A minibinder on a tetratricopeptide repeat protein

The surface we are looking at had two parts: a helical face, where a tyrosine and an isoleucine sat among lysines, and an extended stretch near the end of the chain, which offered hydrophobic side chains and an open backbone edge. It belonged to a tetratricopeptide repeat-containing protein from Eubacteriales. A 69-residue minibinder covered it, mainly with its first helix and first strand.

The target sequence: MLEQYLSRNNYEECIKSAIYNLKIDNLDKAMNYLHDALCQNGSSGEVHNLLGILYEKKGDLNLAAKHYRASSDLDPTLQASNINLERVTSYKYMYIEENIDYGEFKAIYKPCYKIVYDSLNIGRLKKNQK

The starting binder: SEDELQDLVLEILDYLKEAKKENGADTIKIIVTSENGDQLELPFEFRKGESVKLSPSQIEKVEEWLEKQ

Predicted starting complex, target first:
Amino acid sequence: MLEQYLSRNNYEECIKSAIYNLKIDNLDKAMNYLHDALCQNGSSGEVHNLLGILYEKKGDLNLAAKHYRASSDLDPTLQASNINLERVTSYKYMYIEENIDYGEFKAIYKPCYKIVYDSLNIGRLKKNQK
Amino acid sequence: SEDELQDLVLEILDYLKEAKKENGADTIKIIVTSENGDQLELPFEFRKGESVKLSPSQIEKVEEWLEKQ
């Protein structure tokens, strides 16, 4: 009862907020949301994948790999953790943000903005209605 | 709302990452236009060898602009 009083579905919001904070490199806030999510689902493969990303961003590849392995063990269908584990254990590893798999589902062909370049290097974004 | 801020910040980041791949310029200017025509202007400088990131002050500018909408 008290746990549900805090939020209607706090786990899903914690996951969304953790991903956001990881992507903007606010690792302290990301850790807080991940710990909150783990308190609600102690065997979450999603949380362990994101913890792996957090430690990868901190430069601790050994701990990152441990979390990615834990994620794969907890949820064998989560392809993100397998992709991430292969990356951080690769002989040719390099940190490239674009190669990190956050485990998000994205709709096909739902671009929110159009990118137009001009001679002044002005990129124009127009918010789409949700 | 917090969801709207997060969505917009992530869209700006995705745009900047794509612009870095396709554009050789050292700087770019992001123009965000609301439905009523109000604009947020956000200049950004690409730094060699670094991941694309928005600073806390840049995110605050986006948030402040959204609150006025």

All the structures and binding outcomes here were computed, and none was measured. A script chose the substitutions, making each variant from the best design so far. Substituted positions always belong to the binder.

We begin with E35H/Q39Y. E35, in a loop, rested against target Q129, while Q39, in the second strand, grazed target R124. The variant was predicted to bind far worse than the start. It could not be placed reliably on the target, and the sparse original contacts do not explain so large a loss.

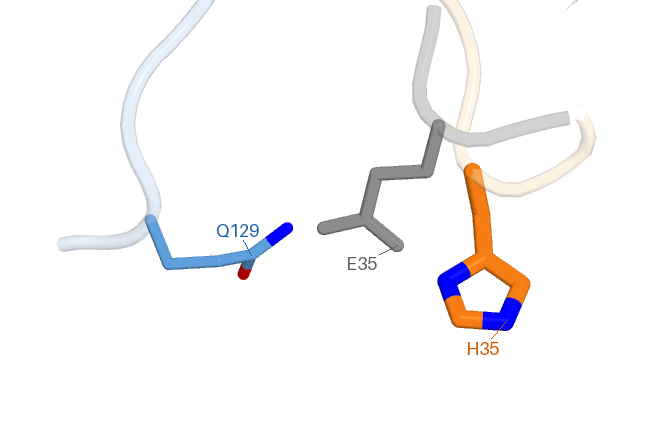
E35H beside target Q129, overlaid on the earlier pose, with the old side chain gray, the new one orange and the target blue. These views use one predicted model apiece and draw its polar contacts as dashes; the discussion ignores those that don't recur across predictions.

Q6M/Y15A changed the first helix, where Q6 touched target Y20 and Y15 lay against target I115, Y117 and G123. Predicted binding was about the same, so the starting design stayed. M6 reached target K16, S17 and Y20, whereas A15 kept only I115. A gain from methionine may have offset the missing ring, though salt bridges also changed elsewhere.

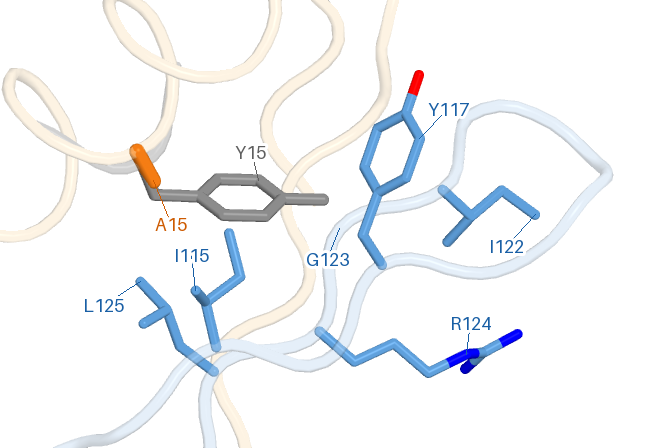
Y15A with target I115, Y117 and G123.

Next came E11K/E22G/T33V. In the first helix, E11 met target C112 and Y113, and E22 had no lasting partner. T33, in the first strand, paired its backbone with target L125. Predicted binding was far weaker, with no dependable placement. Reversing a charge at the interface or loosening the helix with glycine could each have contributed.

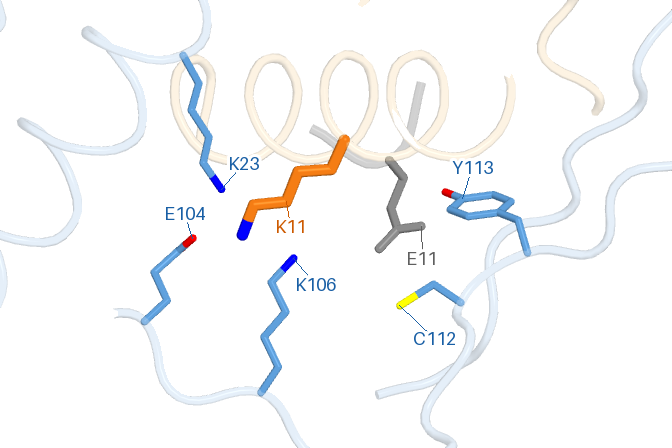
E11K overlaid near target K23, K106, C112 and Y113.

In L10D/I28V, the helical L10 had leaned on target Y20 and K23, and the strand residue I28 had brushed target Y117, N121 and G123. This variant came out far behind in the prediction. Its position was uncertain, but a short, charged aspartate probably suited the tyrosine ring and the lysine's hydrocarbon stem poorly.

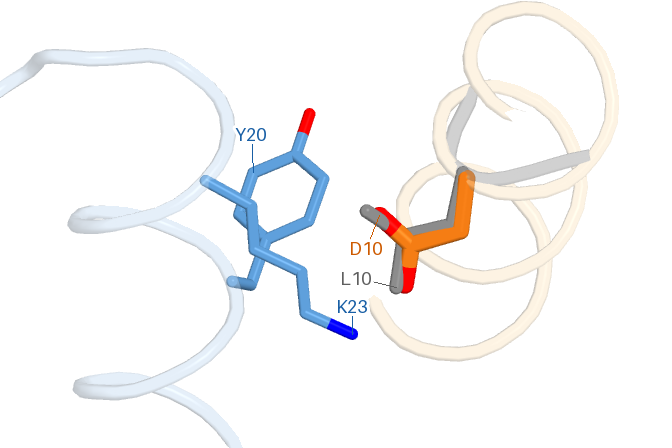
L10D overlaid beside target Y20 and K23.

L8Y/K53R replaced a helix leucine touching target Y113 and a loop lysine that formed a salt bridge with target D25. It was predicted to bind much worse, and no trustworthy complex emerged. Since arginine preserves the charge, the bulkier tyrosine is a plausible cause, although the two were not separated.

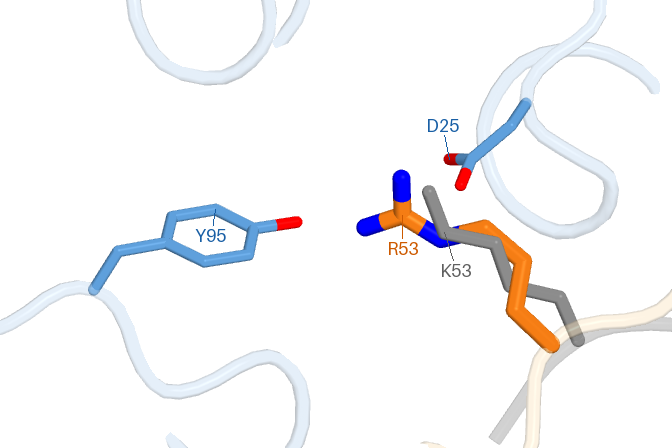
K53R overlaid near target D25 and Y95.

With Q6N/I30A, the original contacts were Q6 against target Y20 and, from the first strand, I30 against target L125. Predicted binding was weaker, and the arrangement was unresolved. Both side chains became shorter, so either may have lost its reach, and alanine also tends to support a strand less well.

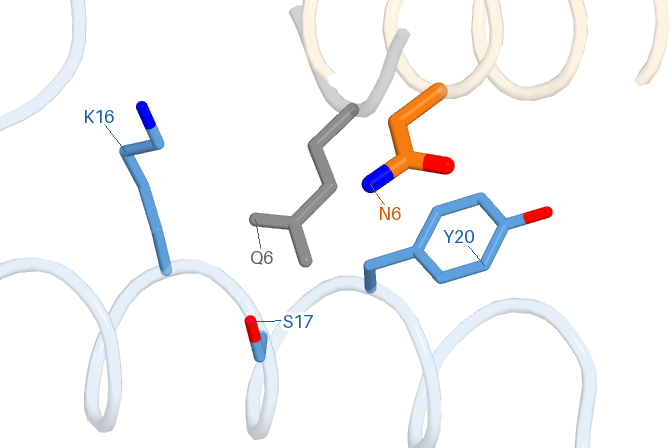
Q6N with target K16, S17 and Y20.

L10R/A25K changed the leucine beside target Y20 and K23, along with a loop alanine that had no regular contact. The variant fell far behind in the prediction, without a reliable binding position. Like aspartate, arginine put a charge at position 10, hinting that this site preferred a nonpolar group.

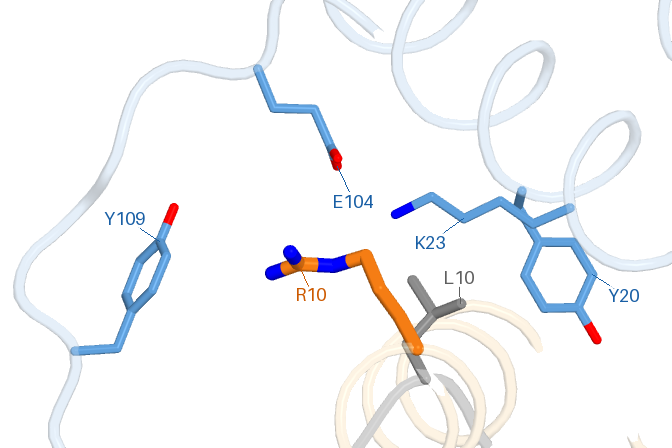
L10R among target Y20, K23, E104 and Y109.

In L8H/E35W, the old residues had touched target Y113 and Q129, respectively. Predicted binding was much weaker, and the new contacts could not be read with confidence. Histidine may have been a poor substitute for leucine's aliphatic shape, or the large tryptophan may have disturbed the loop.

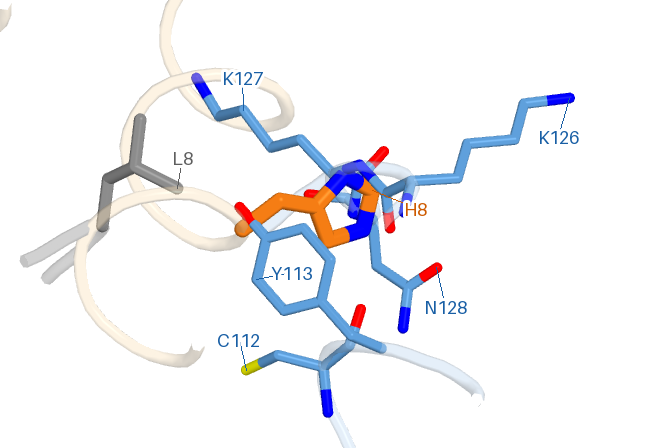
L8H overlaid near target C112, Y113 and K127.

I12L/K29W altered a helix residue that skimmed target L125 and a strand residue that lay on target I122 and paired its backbone with target G123. It was predicted to bind worse. No clear placement resulted, so it is only a guess that tryptophan's bulk hindered strand pairing.

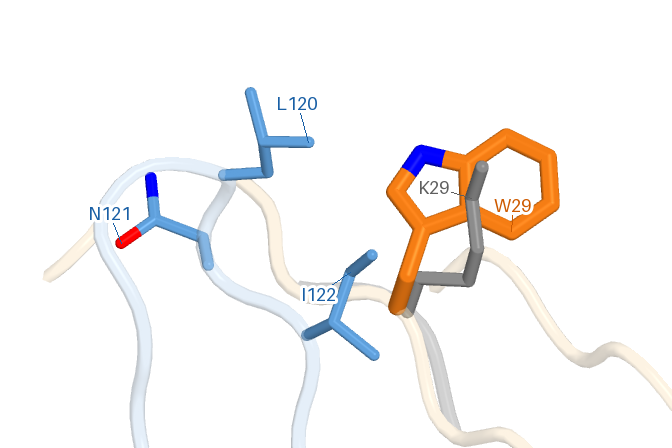
K29W overlaid beside target L120, N121 and I122.

L8V/L10F, still made from the starting design, changed the leucine on target Y113 and the leucine on target Y20 and K23. It was predicted to bind far better and became the best design so far.

The binder shifted, and F10 nestled among target K16, I19, Y20, K23, F105 and K106, while V8 made only glancing contacts. Binder Q6 gained a hydrogen bond to target S17, and binder D7 and L13 reached target P111 and K23. The broad, nonpolar ring probably filled this hollow more fully than leucine, though the smaller valine may have helped the binder move.

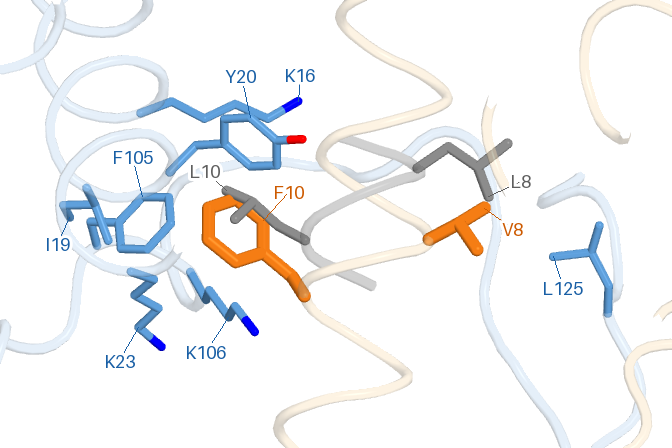
L8V/L10F with target K16, I19, Y20, K23, F105 and L125.

From there, F10Y/E11D added a hydroxyl to that ring and shortened E11, which now touched target K114 and I115. The variant came out far behind in the prediction and had no convincing placement. The hydroxyl may have been costly to bury, or aspartate may have offered too little reach and helix support.

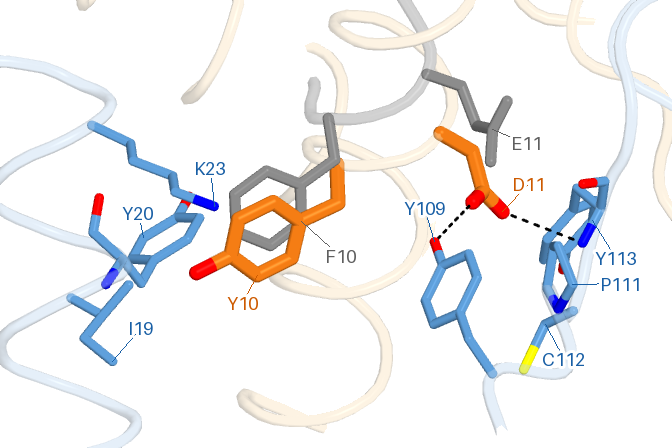
F10Y/E11D with target I19, Y20, K23, Y109 and Y113.

V8A/Y15F trimmed V8, in light contact with target Y113, I115 and L125, and Y15, which rested on target Y117. Predicted binding was weaker. A8 had no persistent partner, F15 met target I115 instead, and binder F10 lost target F105. Thinner packing along the helix seems a reasonable explanation.

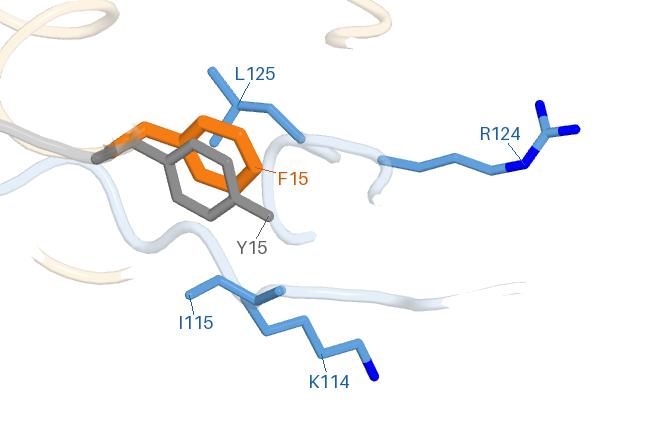
Y15F near target I115 and L125, with the old binder overlaid on the new pose.

V8L/E11Q/T27E restored leucine at the loosely engaged position 8, neutralized the glutamate beside target K114 and I115, and changed a strand threonine with no stable contact. This variant came out ahead in the prediction, and all three substitutions were carried forward.

L8 again lay against target Y113. Q11 met target Y109, P111 and Y113 and hydrogen bonded to the backbone of C112 and Y113. Binder D7, F10 and D14 also engaged target Y109, although a few other contacts were lost and E27 found no partner. Glutamine can donate hydrogen bonds as well as accept them, which may have suited this exposed backbone.

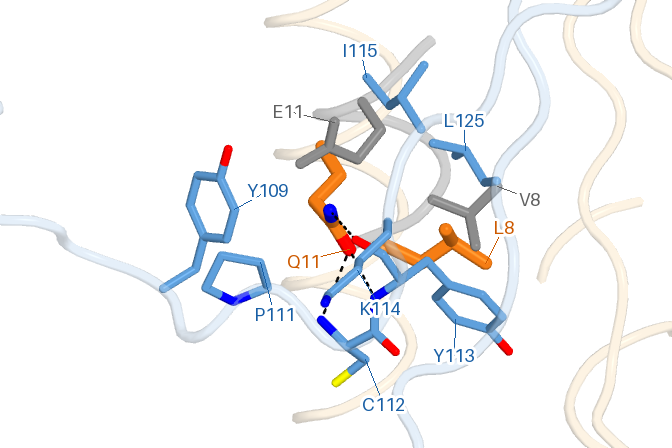
V8L/E11Q with target Y109, P111, C112 and Y113.

K17I/A19L changed the later part of the first helix, where K17 touched target E98 and A19 had no consistent contact. Predicted binding was far weaker. The binder moved, I17 lost touch with the target, and L19 only brushed target I115 and Y117. Binder L8 lost target Y113, and binder Q11 lost target Y109 and P111. Removing a positive charge near an acidic patch may have unsettled the helix.

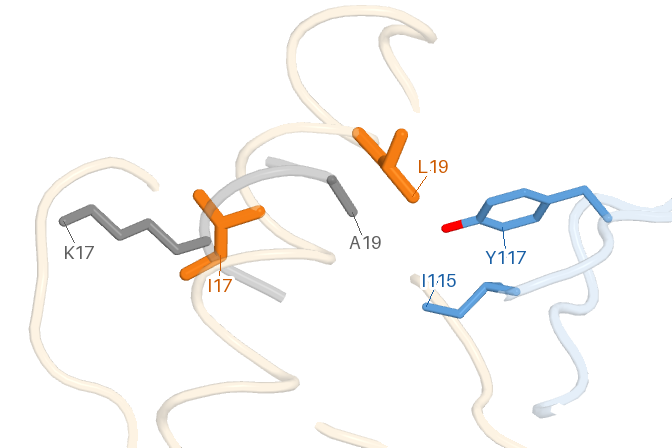
K17I/A19L with target I115 and Y117, the old binder overlaid on the new pose.

In V32W/I59V, the strand residue V32 had contacted target Y113 and L125, and I59, in the second helix, had contacted target I24. The variant was predicted to bind worse. W32 met target I115 and L125, V59 merely grazed target Y20 and I24, and binder T33 lost its backbone bond to target L125. Tryptophan may have pried at the paired strands while valine loosened the second helix's contact.

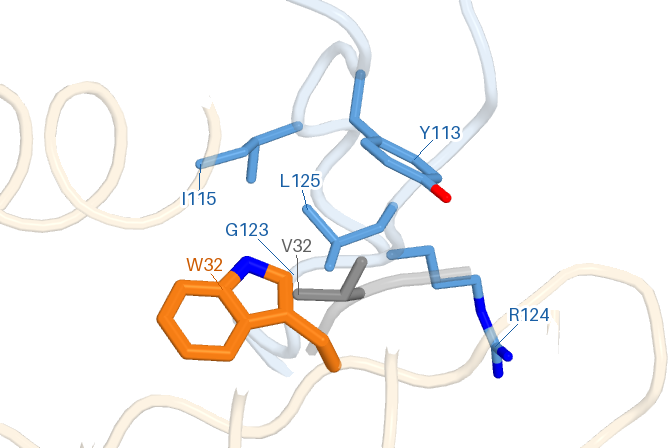
V32W with target Y113, I115 and L125.

D3S/A19L changed both ends of the first helix. D3 had formed a salt bridge with target K16, and A19 had no lasting partner. Predicted binding was stronger, making this the best design so far.

S3 only skimmed target K16, but L19 settled against target Y117 as the binder shifted. Binder E4 gained a hydrogen bond to target Y113, and binder Q11 and Y15 reached target I115 and V116. Meanwhile, binder K29 and I30 let go of target I122, G123 and L125. The new packing may have outweighed those losses. Because A19L had also appeared in a losing variant, any benefit from it apparently depended on the accompanying substitution.

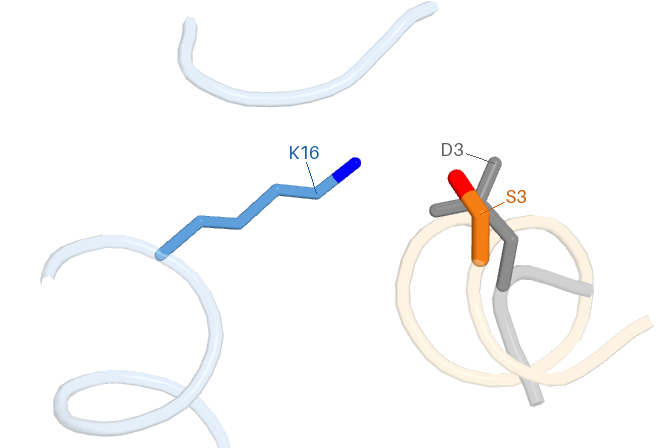
D3S beside target K16.

D7E/L13Q lengthened D7, which formed a salt bridge with target K16 and touched target Y109, and replaced L13, which lay along target K23. The variant came out far behind in the prediction, with no reliable geometry. The longer acid may have fitted poorly, or glutamine may have given up useful nonpolar contact between the helix and the lysine stem.

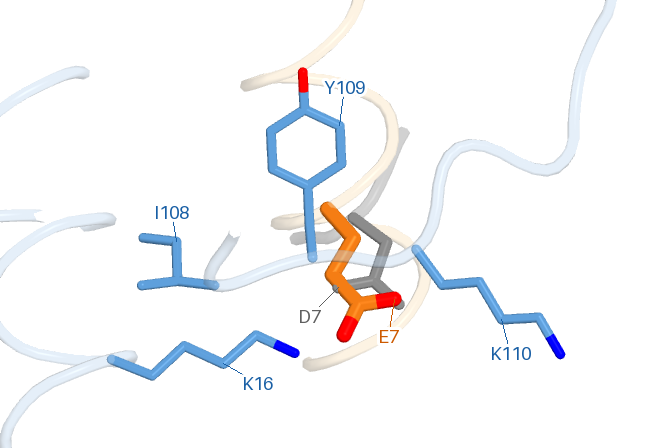
D7E overlaid near target K16, I108, Y109 and K110.

L8F/I59V changed the leucine on target Y113 and the isoleucine on target I24. It was predicted to bind worse. Both new residues kept those partners, but binder Q11 lost target I115, and binder Y15 lost target V116 and its hydrogen bond to the backbone of target Y117, while gaining target L125. The larger ring may have nudged the helix, although I59V was never tested alone.

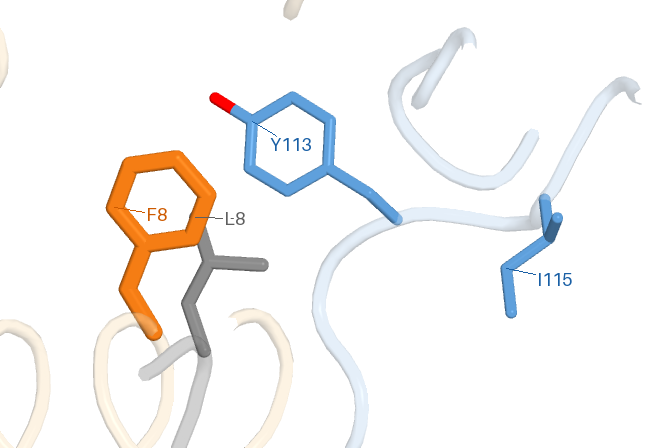
L8F with target Y113 and I115.

The best design overall was therefore the one produced by D3S/A19L. It differed from the start by D3S/L10F/E11Q/A19L/T27E and was predicted to bind far better, with a confidently modelled interface.

Its sequence: SESELQDLVFQILDYLKELKKENGADEIKIIVTSENGDQLELPFEFRKGESVKLSPSQIEKVEEWLEKQ

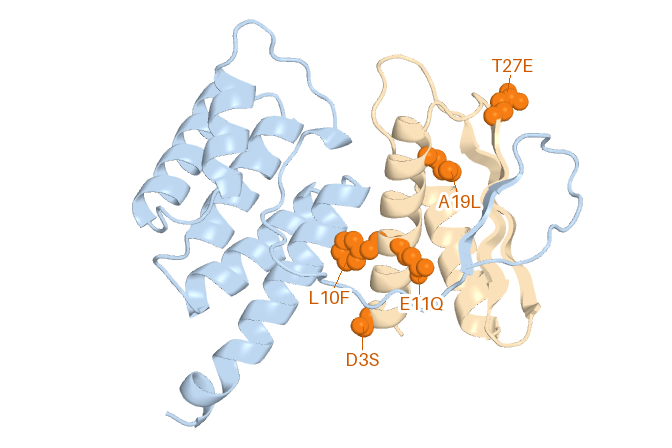
The whole final complex, with the target pale blue, the binder pale orange and the side chains that differ from the start as orange spheres.

So what did this target want from a binder? The predictions favored a first helix with phenylalanine at position 10, against target I19, Y20 and the neighboring lysines, and glutamine at 11, bonding to the target backbone at C112 and Y113. Around these, the favored design had leucines at 8, 13 and 19, tyrosine at 15 over target I115 to Y117, aspartate at 7 facing target K16, and lysines at 17 and 20 beside target E98. Its first strand paired with target K114, V116 and D118, having left G123 and L125, while binder K53 met target D25 and binder I59 covered target I24.

The predictions went against variants with a charge or hydroxyl at binder position 10, lysine or aspartate at 11, a ring or alanine at 8, tryptophan in the first strand, isoleucine at 17, valine at 59, or the pair D7E/L13Q. Every substitution came with at least one other, so these preferences remain inferences. Together they favored nonpolar side chains sized to each patch, with polar groups placed where the target offered a partner.